# Changing a minibinder against a class IV aminotransferase

The target, a class IV aminotransferase from Bacteroidota, posed a mixed chemical problem. Its site combined a hydrophobic patch of isoleucines and phenylalanine with acidic side chains, flexible lysines and exposed backbone. Covering such a surface means shedding water without leaving polar groups short of partners.

Target sequence: MKPKKNYPAEVYLNGKWLKHDQAFVSVFDRGFMFGDGIYEVTPFYNGIPFKLKEHLERLQYCLNEVQIEFDVTSLEKIMLEAVSRAGLSKSDAAVYIQISRGTAPRTHFFPENPTPVILLYSFPVNLEKFETKRWKLLVSEDKRWHRCDIKTTALMASIMANDEAISLDFEENLLVRKGYFTEASHSSAFFVKYKTVYTHPEGPNILSGITRKQIILLCKNSGIKVKEKAVHLDELVEVDEIFLTGTTTQVVRVESVHSREKELFRARKSDITTFLQNEFIKLTRA

Starting binder sequence: MEAEIRANADSPDPEIREAIREYFSSPNASRYIAWLLARAIRIDDPDERRRALREVREALREP

Co-folded model of the target and the binder:
């Protein structure tokens, strides 16, 4: 069953704080017409942002890659204000930022001198007790485009994959491209084989996940071998542990992985996952 | 973790003492192995603890 979610009471839209049901954009906003926009989600643990600089740097990278001129440096103050206005300054929350190219007559090429549209709001999230979760995943073909390093709002392939998994009573959809795992629909994927942690290397097939980077660093600083190397479907028989990472996913243990027809993987061990979960909790709640 | 490990250096369990000695003398010691050792020390059942300590010592030799 799909969980219910509430609208934020207020949103920031182009310099103004508005009630969610009074915040409008033109039908000619290119975010609406094309998904011509970039987004970010930044976690706040008990009111304290985690890796806010890195999240803003990725936002700027993605904006530059699609040639949307916008200076992200002013956004930190607005993010903190969003958390405060939402009454979330002493709880776990996230801040959503979306920047579209803005309103223009419909053309496929970029309009000249566009005025970007910024939407920003804070919302509550559960960032606790992920060590108790045991996720079951669906495996599907990765039907996303070939610039997944750009965090665009054009998410049709990702949302279709996520919806399919949820509708079939799985927690996530683990994606495969040319026989190799890339990532889940909105999480990074890690595989443990022979005491070594594997995750898909940086490049156009995955998002450059911020939690992913922190987990790689935790491995290196803890004496756990880690390789940024893709894992083939055929290697699942050799895999002892799988875990997913993400801003709202934290670090979550995967119990099993399935095609529509059969179980392909069941966790045999959890030691490395549990250790990394504990270290991530210390990193985010210190 | 290392403070907890040091606190158990004089444990009445000789297998705990040996695992701790090996941990502090091993060039392969790491934060992860320290975590495994601390967890093994907390196991109450002697047979289960012995198995966990054996795995720690194997990890120290073949990281």

Nothing was measured in a lab: structures and outcomes alike were computed predictions.

The 63-residue binder initially engaged the target through Ser30 and the third helix that followed it. Below, residues numbered above 63 belong to the target. Each variant was made from the parent sequence, the best design so far, and replaced it only by ranking better.

## Serine 30 to asparagine

Ser30, in a binder loop, hydrogen-bonded to the backbone of target Ser222. With asparagine there, the variant ranked about the same as the parent sequence. Asn30 lost that bond but rested against Ser222 and Gly223, which may have compensated.

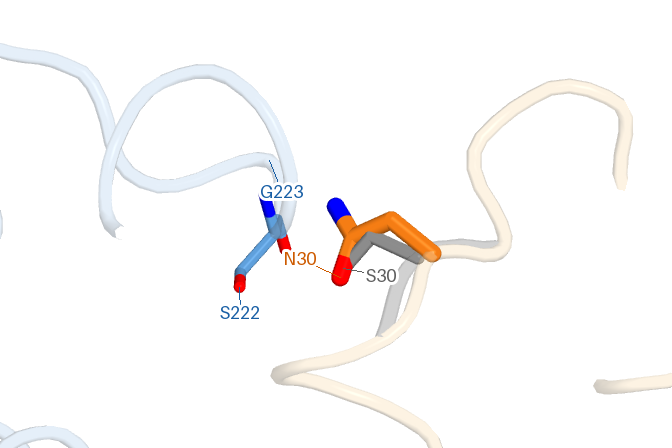
Serine 30 (gray) to asparagine (orange), with target Ser222 and Gly223 in blue. Each close-up shows one of several predicted models, with close polar atoms joined by dashes; the text follows the consensus of the predictions, so the two can differ.

## Tyrosine 32 to isoleucine

Tyr32, in the third helix, lay against target Ile224, Asp271, Ile272 and Phe275 and shared a backbone hydrogen bond with Ser222. Isoleucine was predicted to diminish binding. It kept the backbone bond but no longer reached Asp271 or Ile272, and Ser30 lost its hydrogen bond. The smaller side chain probably covered too little of the patch.

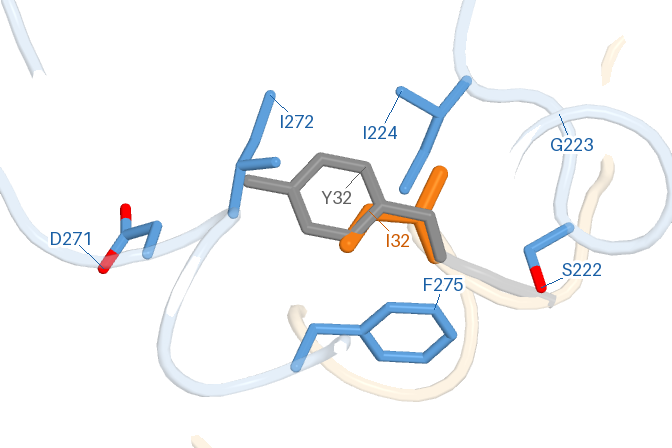
Tyrosine 32 to isoleucine, near target Ile224, Asp271, Ile272 and Phe275.

## Arginine 39 to alanine and proline 63 to alanine

Arg39, in the third helix, formed a salt bridge with target Asp271, while the terminal Pro63 grazed Lys225. The double alanine variant ranked worse. Neither alanine held a steady target contact. Losing the salt bridge was a plausible cause, although the changes were not separated.

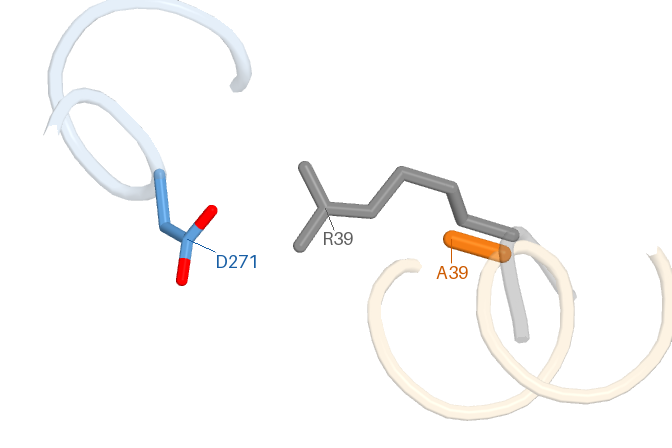
Arginine 39 to alanine, beside target Asp271.

## Arginine 31 to glutamate

Arg31, at the start of the third helix, touched target Ser222 and paired with Glu279, close to the positive Lys282. Glutamate made the binder far less likely to bind, by the model. No reliable bound arrangement emerged, so new contacts could not be read. An attraction to Glu279 had presumably become a repulsion.

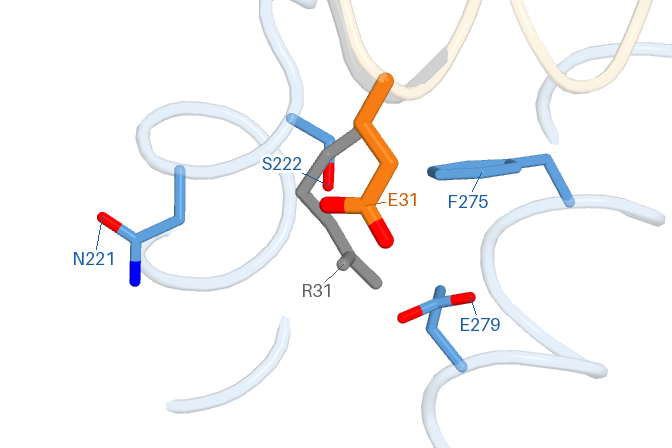
Arginine 31 to glutamate, with target Asn221, Ser222, Phe275 and Glu279.

## Leucine 36 to phenylalanine and alanine 59 to isoleucine

Leu36, in the third helix, only brushed target Asp271, and Ala59, in the fourth, had no lasting target contact. Together, the changes were predicted to destabilize the complex. Yet Phe36 met Asp271, Ile59 met Lys195, Arg31 gained a hydrogen bond to Ser222, and binder Glu55 formed salt bridges with Lys195 and Lys269. These gains did not explain the result.

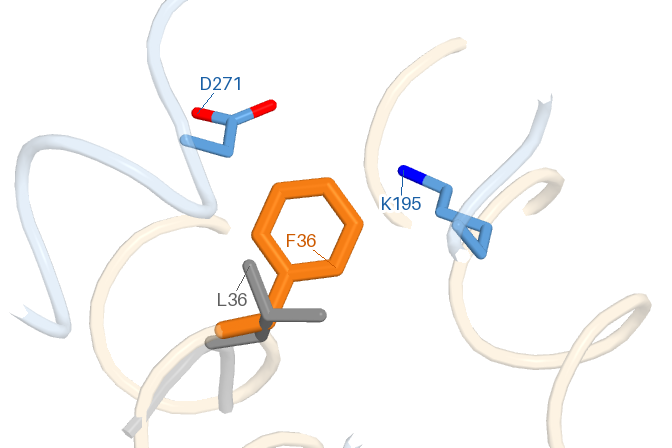
Leucine 36 to phenylalanine, with target Lys195 and Asp271.

## Glutamate 62 to tryptophan

Glu62, in the binder's tail, made glancing contact with target Lys195. Tryptophan left predicted binding essentially unchanged, and the parent sequence stayed. The ring also only skimmed Lys195, apparently finding little surface to cover.

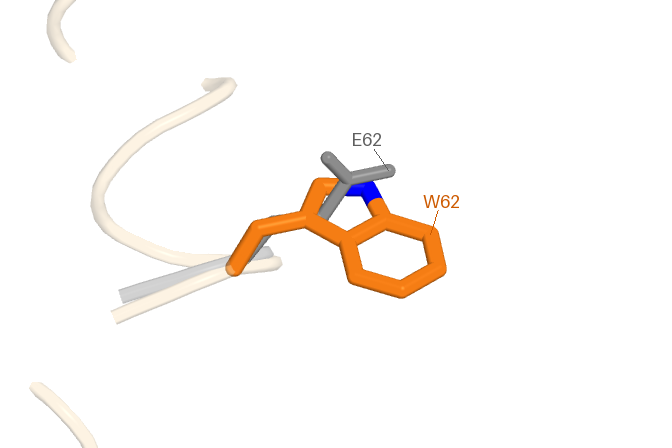
Glutamate 62 to tryptophan, with no target residue near enough to be drawn.

## Isoleucine 20 to serine and alanine 59 to serine

Neither Ile20, in the second helix, nor Ala59 touched the target consistently. The variant with both serines ranked better and became the parent sequence. Ser59 hydrogen-bonded to target Lys195, and Glu62 gained a salt bridge to the same lysine. Ser20 still made no steady contact, so position 59 seemed the likelier contributor, though neither change was tested alone.

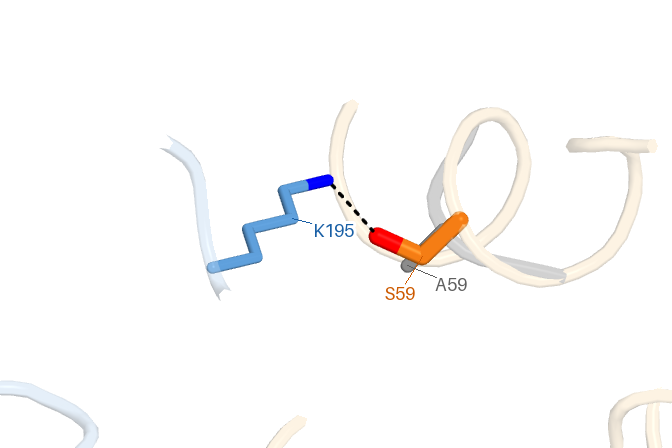
Alanine 59 to serine, beside target Lys195.

## Serine 59 to tryptophan

Ser59 offered a small hydroxyl group to target Lys195. Replacing it with tryptophan was predicted to boost binding greatly, and this variant became the parent sequence.

Trp59 lay against Lys195. In the tail, Glu62 exchanged its salt bridge for a backbone hydrogen bond with Lys195, and Pro63 gained one with Lys225, although Glu55 now sat near the similarly charged Asp271. Lysine has a long hydrocarbon stem that suits a broad aromatic ring, and this pairing may have helped settle the tail.

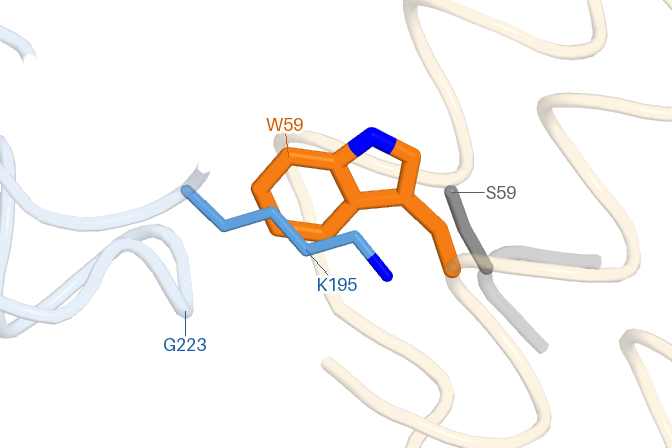
Serine 59 to tryptophan, with target Lys195 and Gly223.

## Serine 30 to asparagine and tryptophan 59 to glutamine

Ser30 bonded to the backbone of target Ser222, while Trp59 leaned on Lys195. With both changed, the design ranked far worse. Asn30 touched Ser222 and hydrogen-bonded to the Gly223 backbone. Gln59 still contacted Lys195, but both backbone bonds from the tail disappeared. Because Asn30 had been tolerated in the starting design, suspicion fell on position 59.

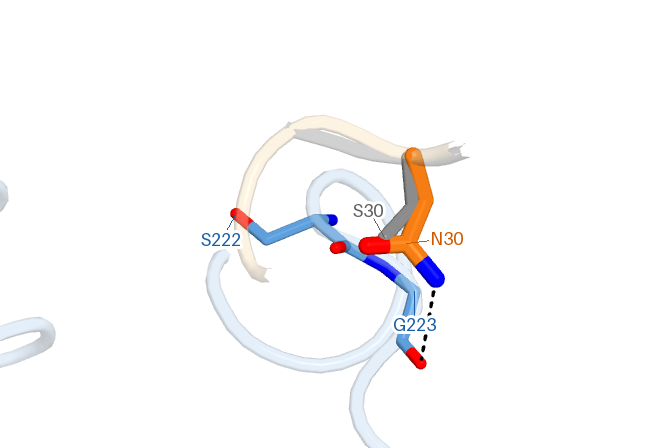
Serine 30 to asparagine, next to target Ser222 and Gly223.

## Tyrosine 32 to leucine and glutamate 55 to lysine

Tyr32 covered target Ile224, Ile272 and Phe275, and Glu55, in the fourth helix, sat near Asp271. The variant was predicted to bind much worse. Lys55 made a salt bridge with Asp271, but Leu32 missed Ile272, binder Trp35 left Asp271, and Ser30 and Pro63 lost their hydrogen bonds. Poorer packing may have outweighed the new charge pair, though either change could have contributed.

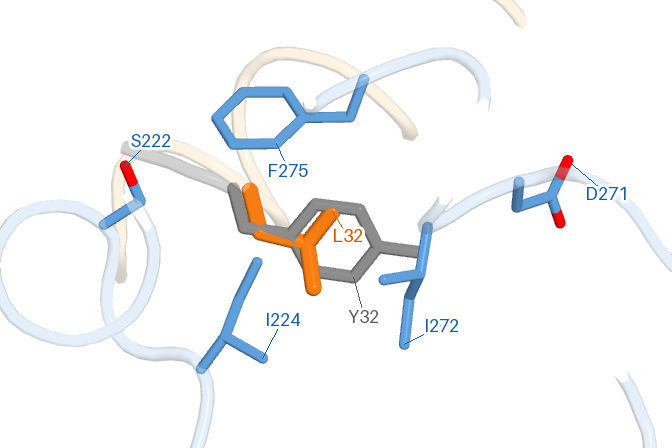
Tyrosine 32 to leucine, near target Ile224, Ile272 and Phe275.

## Tryptophan 59 to aspartate

Aspartate put a negative charge where Trp59 had rested on target Lys195. This was predicted to destabilize the complex severely. Asp59 touched the lysine and formed a salt bridge, but Glu62 lost its backbone bond. A charge pair, which must compete with water, apparently could not replace the ring's broad surface.

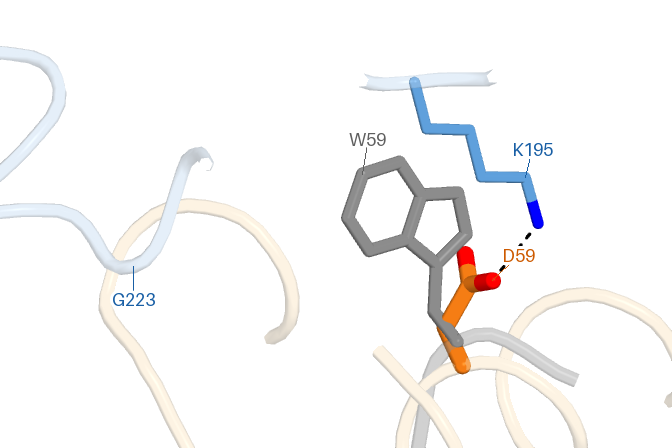
Tryptophan 59 to aspartate, with target Lys195 and Gly223.

## Serine 30 to phenylalanine

Phenylalanine replaced the loop serine that bonded to the backbone of target Ser222. By the model, this variant was much less likely to bind. Phe30 pressed against Gly223 without that hydrogen bond, and Pro63 lost its bond to Lys225. A bulky nonpolar ring probably fitted poorly against this stretch of backbone.

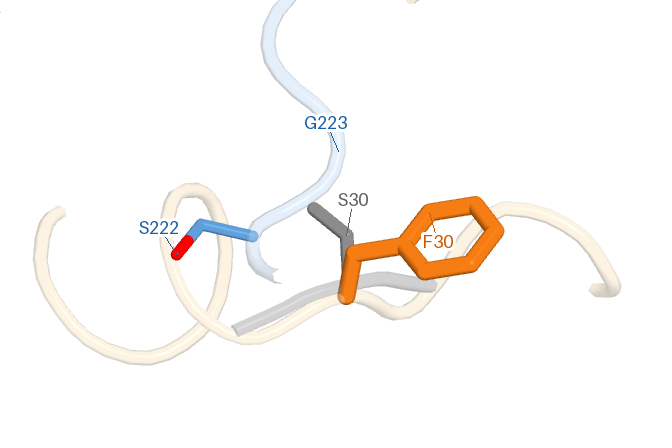
Serine 30 to phenylalanine, with target Ser222 and Gly223.

## Serine 30 to alanine

Alanine removed only the hydroxyl from Ser30, the partner of target Ser222. The variant ranked worse. Ala30 scarcely reached Ser222 and Gly223, suggesting that small size was not enough: it had neither serine's hydrogen bond nor asparagine's closer contact.

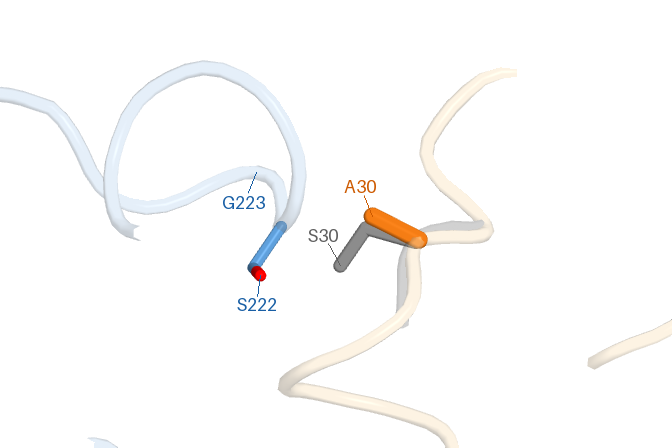
Serine 30 to alanine, beside target Ser222 and Gly223.

## Tryptophan 59 to glutamine

Trp59, lying on target Lys195, was changed to glutamine with Ser30 left intact. The change was predicted to diminish binding sharply. Gln59 kept contact with Lys195, but the tail again lost both backbone bonds. This change alone could therefore account for the earlier result with Asn30, perhaps because a flexible amide supported the lysine less well than a rigid ring.

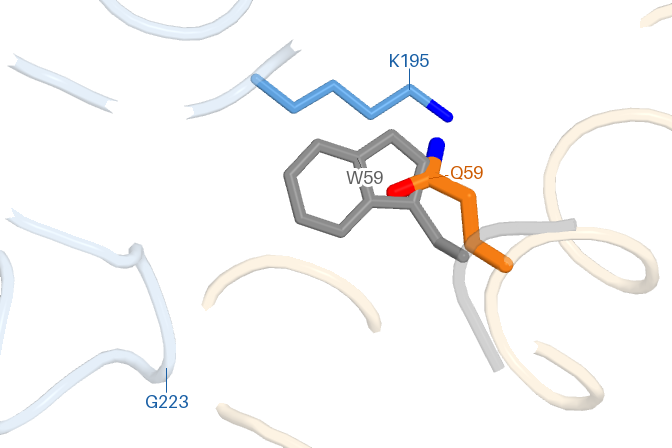
Tryptophan 59 to glutamine, with target Lys195 and Gly223.

## Arginine 31 to isoleucine and tryptophan 35 to tyrosine

In the third helix, Arg31 paired with target Glu279, and Trp35 spanned Asp271, Thr274 and Phe275. Changing both gave a design predicted to bind worse. Ile31 touched Ser222 and Phe275 but could form no salt bridge, Tyr35 reached only Phe275, and Leu36 lost contact with Asp271. The missing charge, the smaller ring or both may have been responsible.

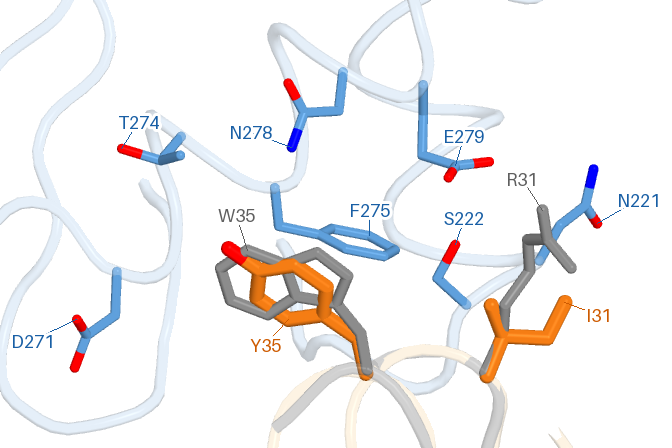
Arginine 31 to isoleucine and tryptophan 35 to tyrosine, near target Ser222, Asp271, Thr274, Phe275 and Glu279.

## Glutamate 62 to glutamine

Glu62 held a backbone hydrogen bond with target Lys195. Glutamine, similar in size but uncharged, ranked worse. It only grazed Lys195, and Pro63 lost its bond to Lys225. The negative charge may have kept the tail near these lysines. Tryptophan had been tolerated here, but before the tail made either bond.

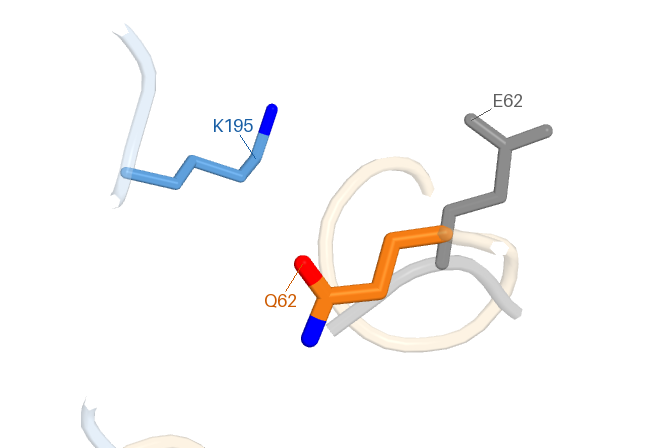
Glutamate 62 to glutamine, beside target Lys195.

## Tryptophan 59 to arginine and proline 63 to glutamine

Trp59 contacted target Lys195, and Pro63 bonded through backbone to Lys225. The variant carrying both changes was predicted to bind far worse. Arg59 brought its positive charge against Lys195, Gln63 had no stable contact, and Glu62 traded its backbone bond for a salt bridge. Repulsion and a looser tail were plausible causes that could not be separated.

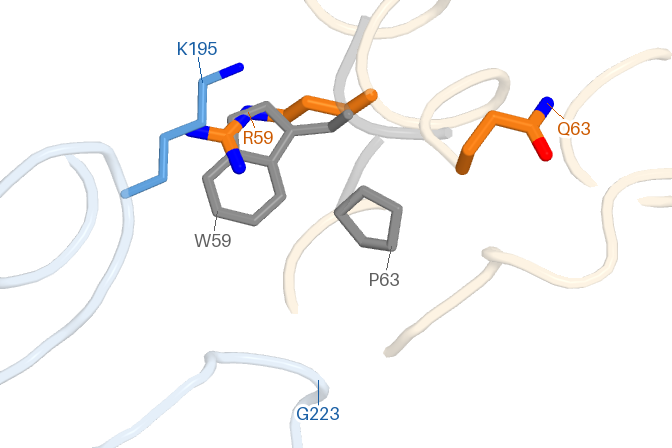
Tryptophan 59 to arginine and proline 63 to glutamine, with target Lys195 and Gly223.

## The resulting design and the target's preferences

The best design carried isoleucine 20 to serine and alanine 59 to tryptophan, the latter by way of serine. It ranked far better than the start, and its interface was predicted with confidence.

Final binder sequence: MEAEIRANADSPDPEIREASREYFSSPNASRYIAWLLARAIRIDDPDERRRALREVREWLREP

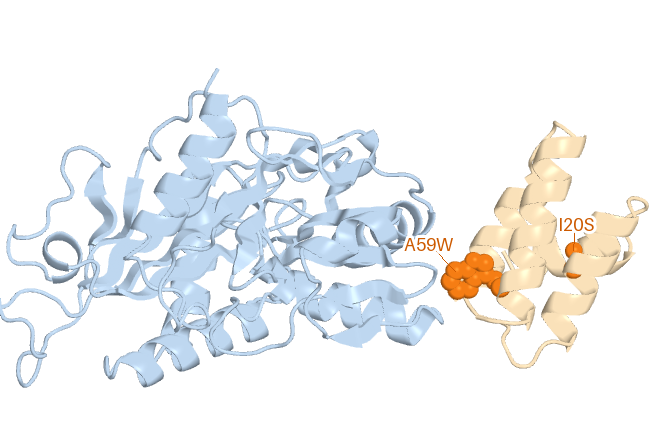
The whole final complex, with the target pale blue, the binder pale orange and side chains that differ from the start as orange spheres.

The predictions favored large aromatic side chains on the binder's third helix: Tyr32 over target Ile224, Ile272 and Phe275, and probably Trp35 beside it. Around them, they favored a compact polar residue at position 30 against the Ser222 backbone, Arg31 facing Glu279, and Arg39 facing Asp271. The evidence for Trp35 and Arg39 came only from paired changes. On the fourth helix, the clearest preference was tryptophan at position 59 against Lys195, with Glu62 and Pro63 making backbone bonds to Lys195 and Lys225.

The predictions disfavored nonpolar residues at position 30, a negative charge at 31, smaller aliphatic side chains at 32, polar or charged replacements for Trp59, and neutralizing Glu62 once the tail was engaged. Added salt bridges did not reliably improve predicted binding, particularly when aromatic packing or backbone hydrogen bonds were lost in exchange.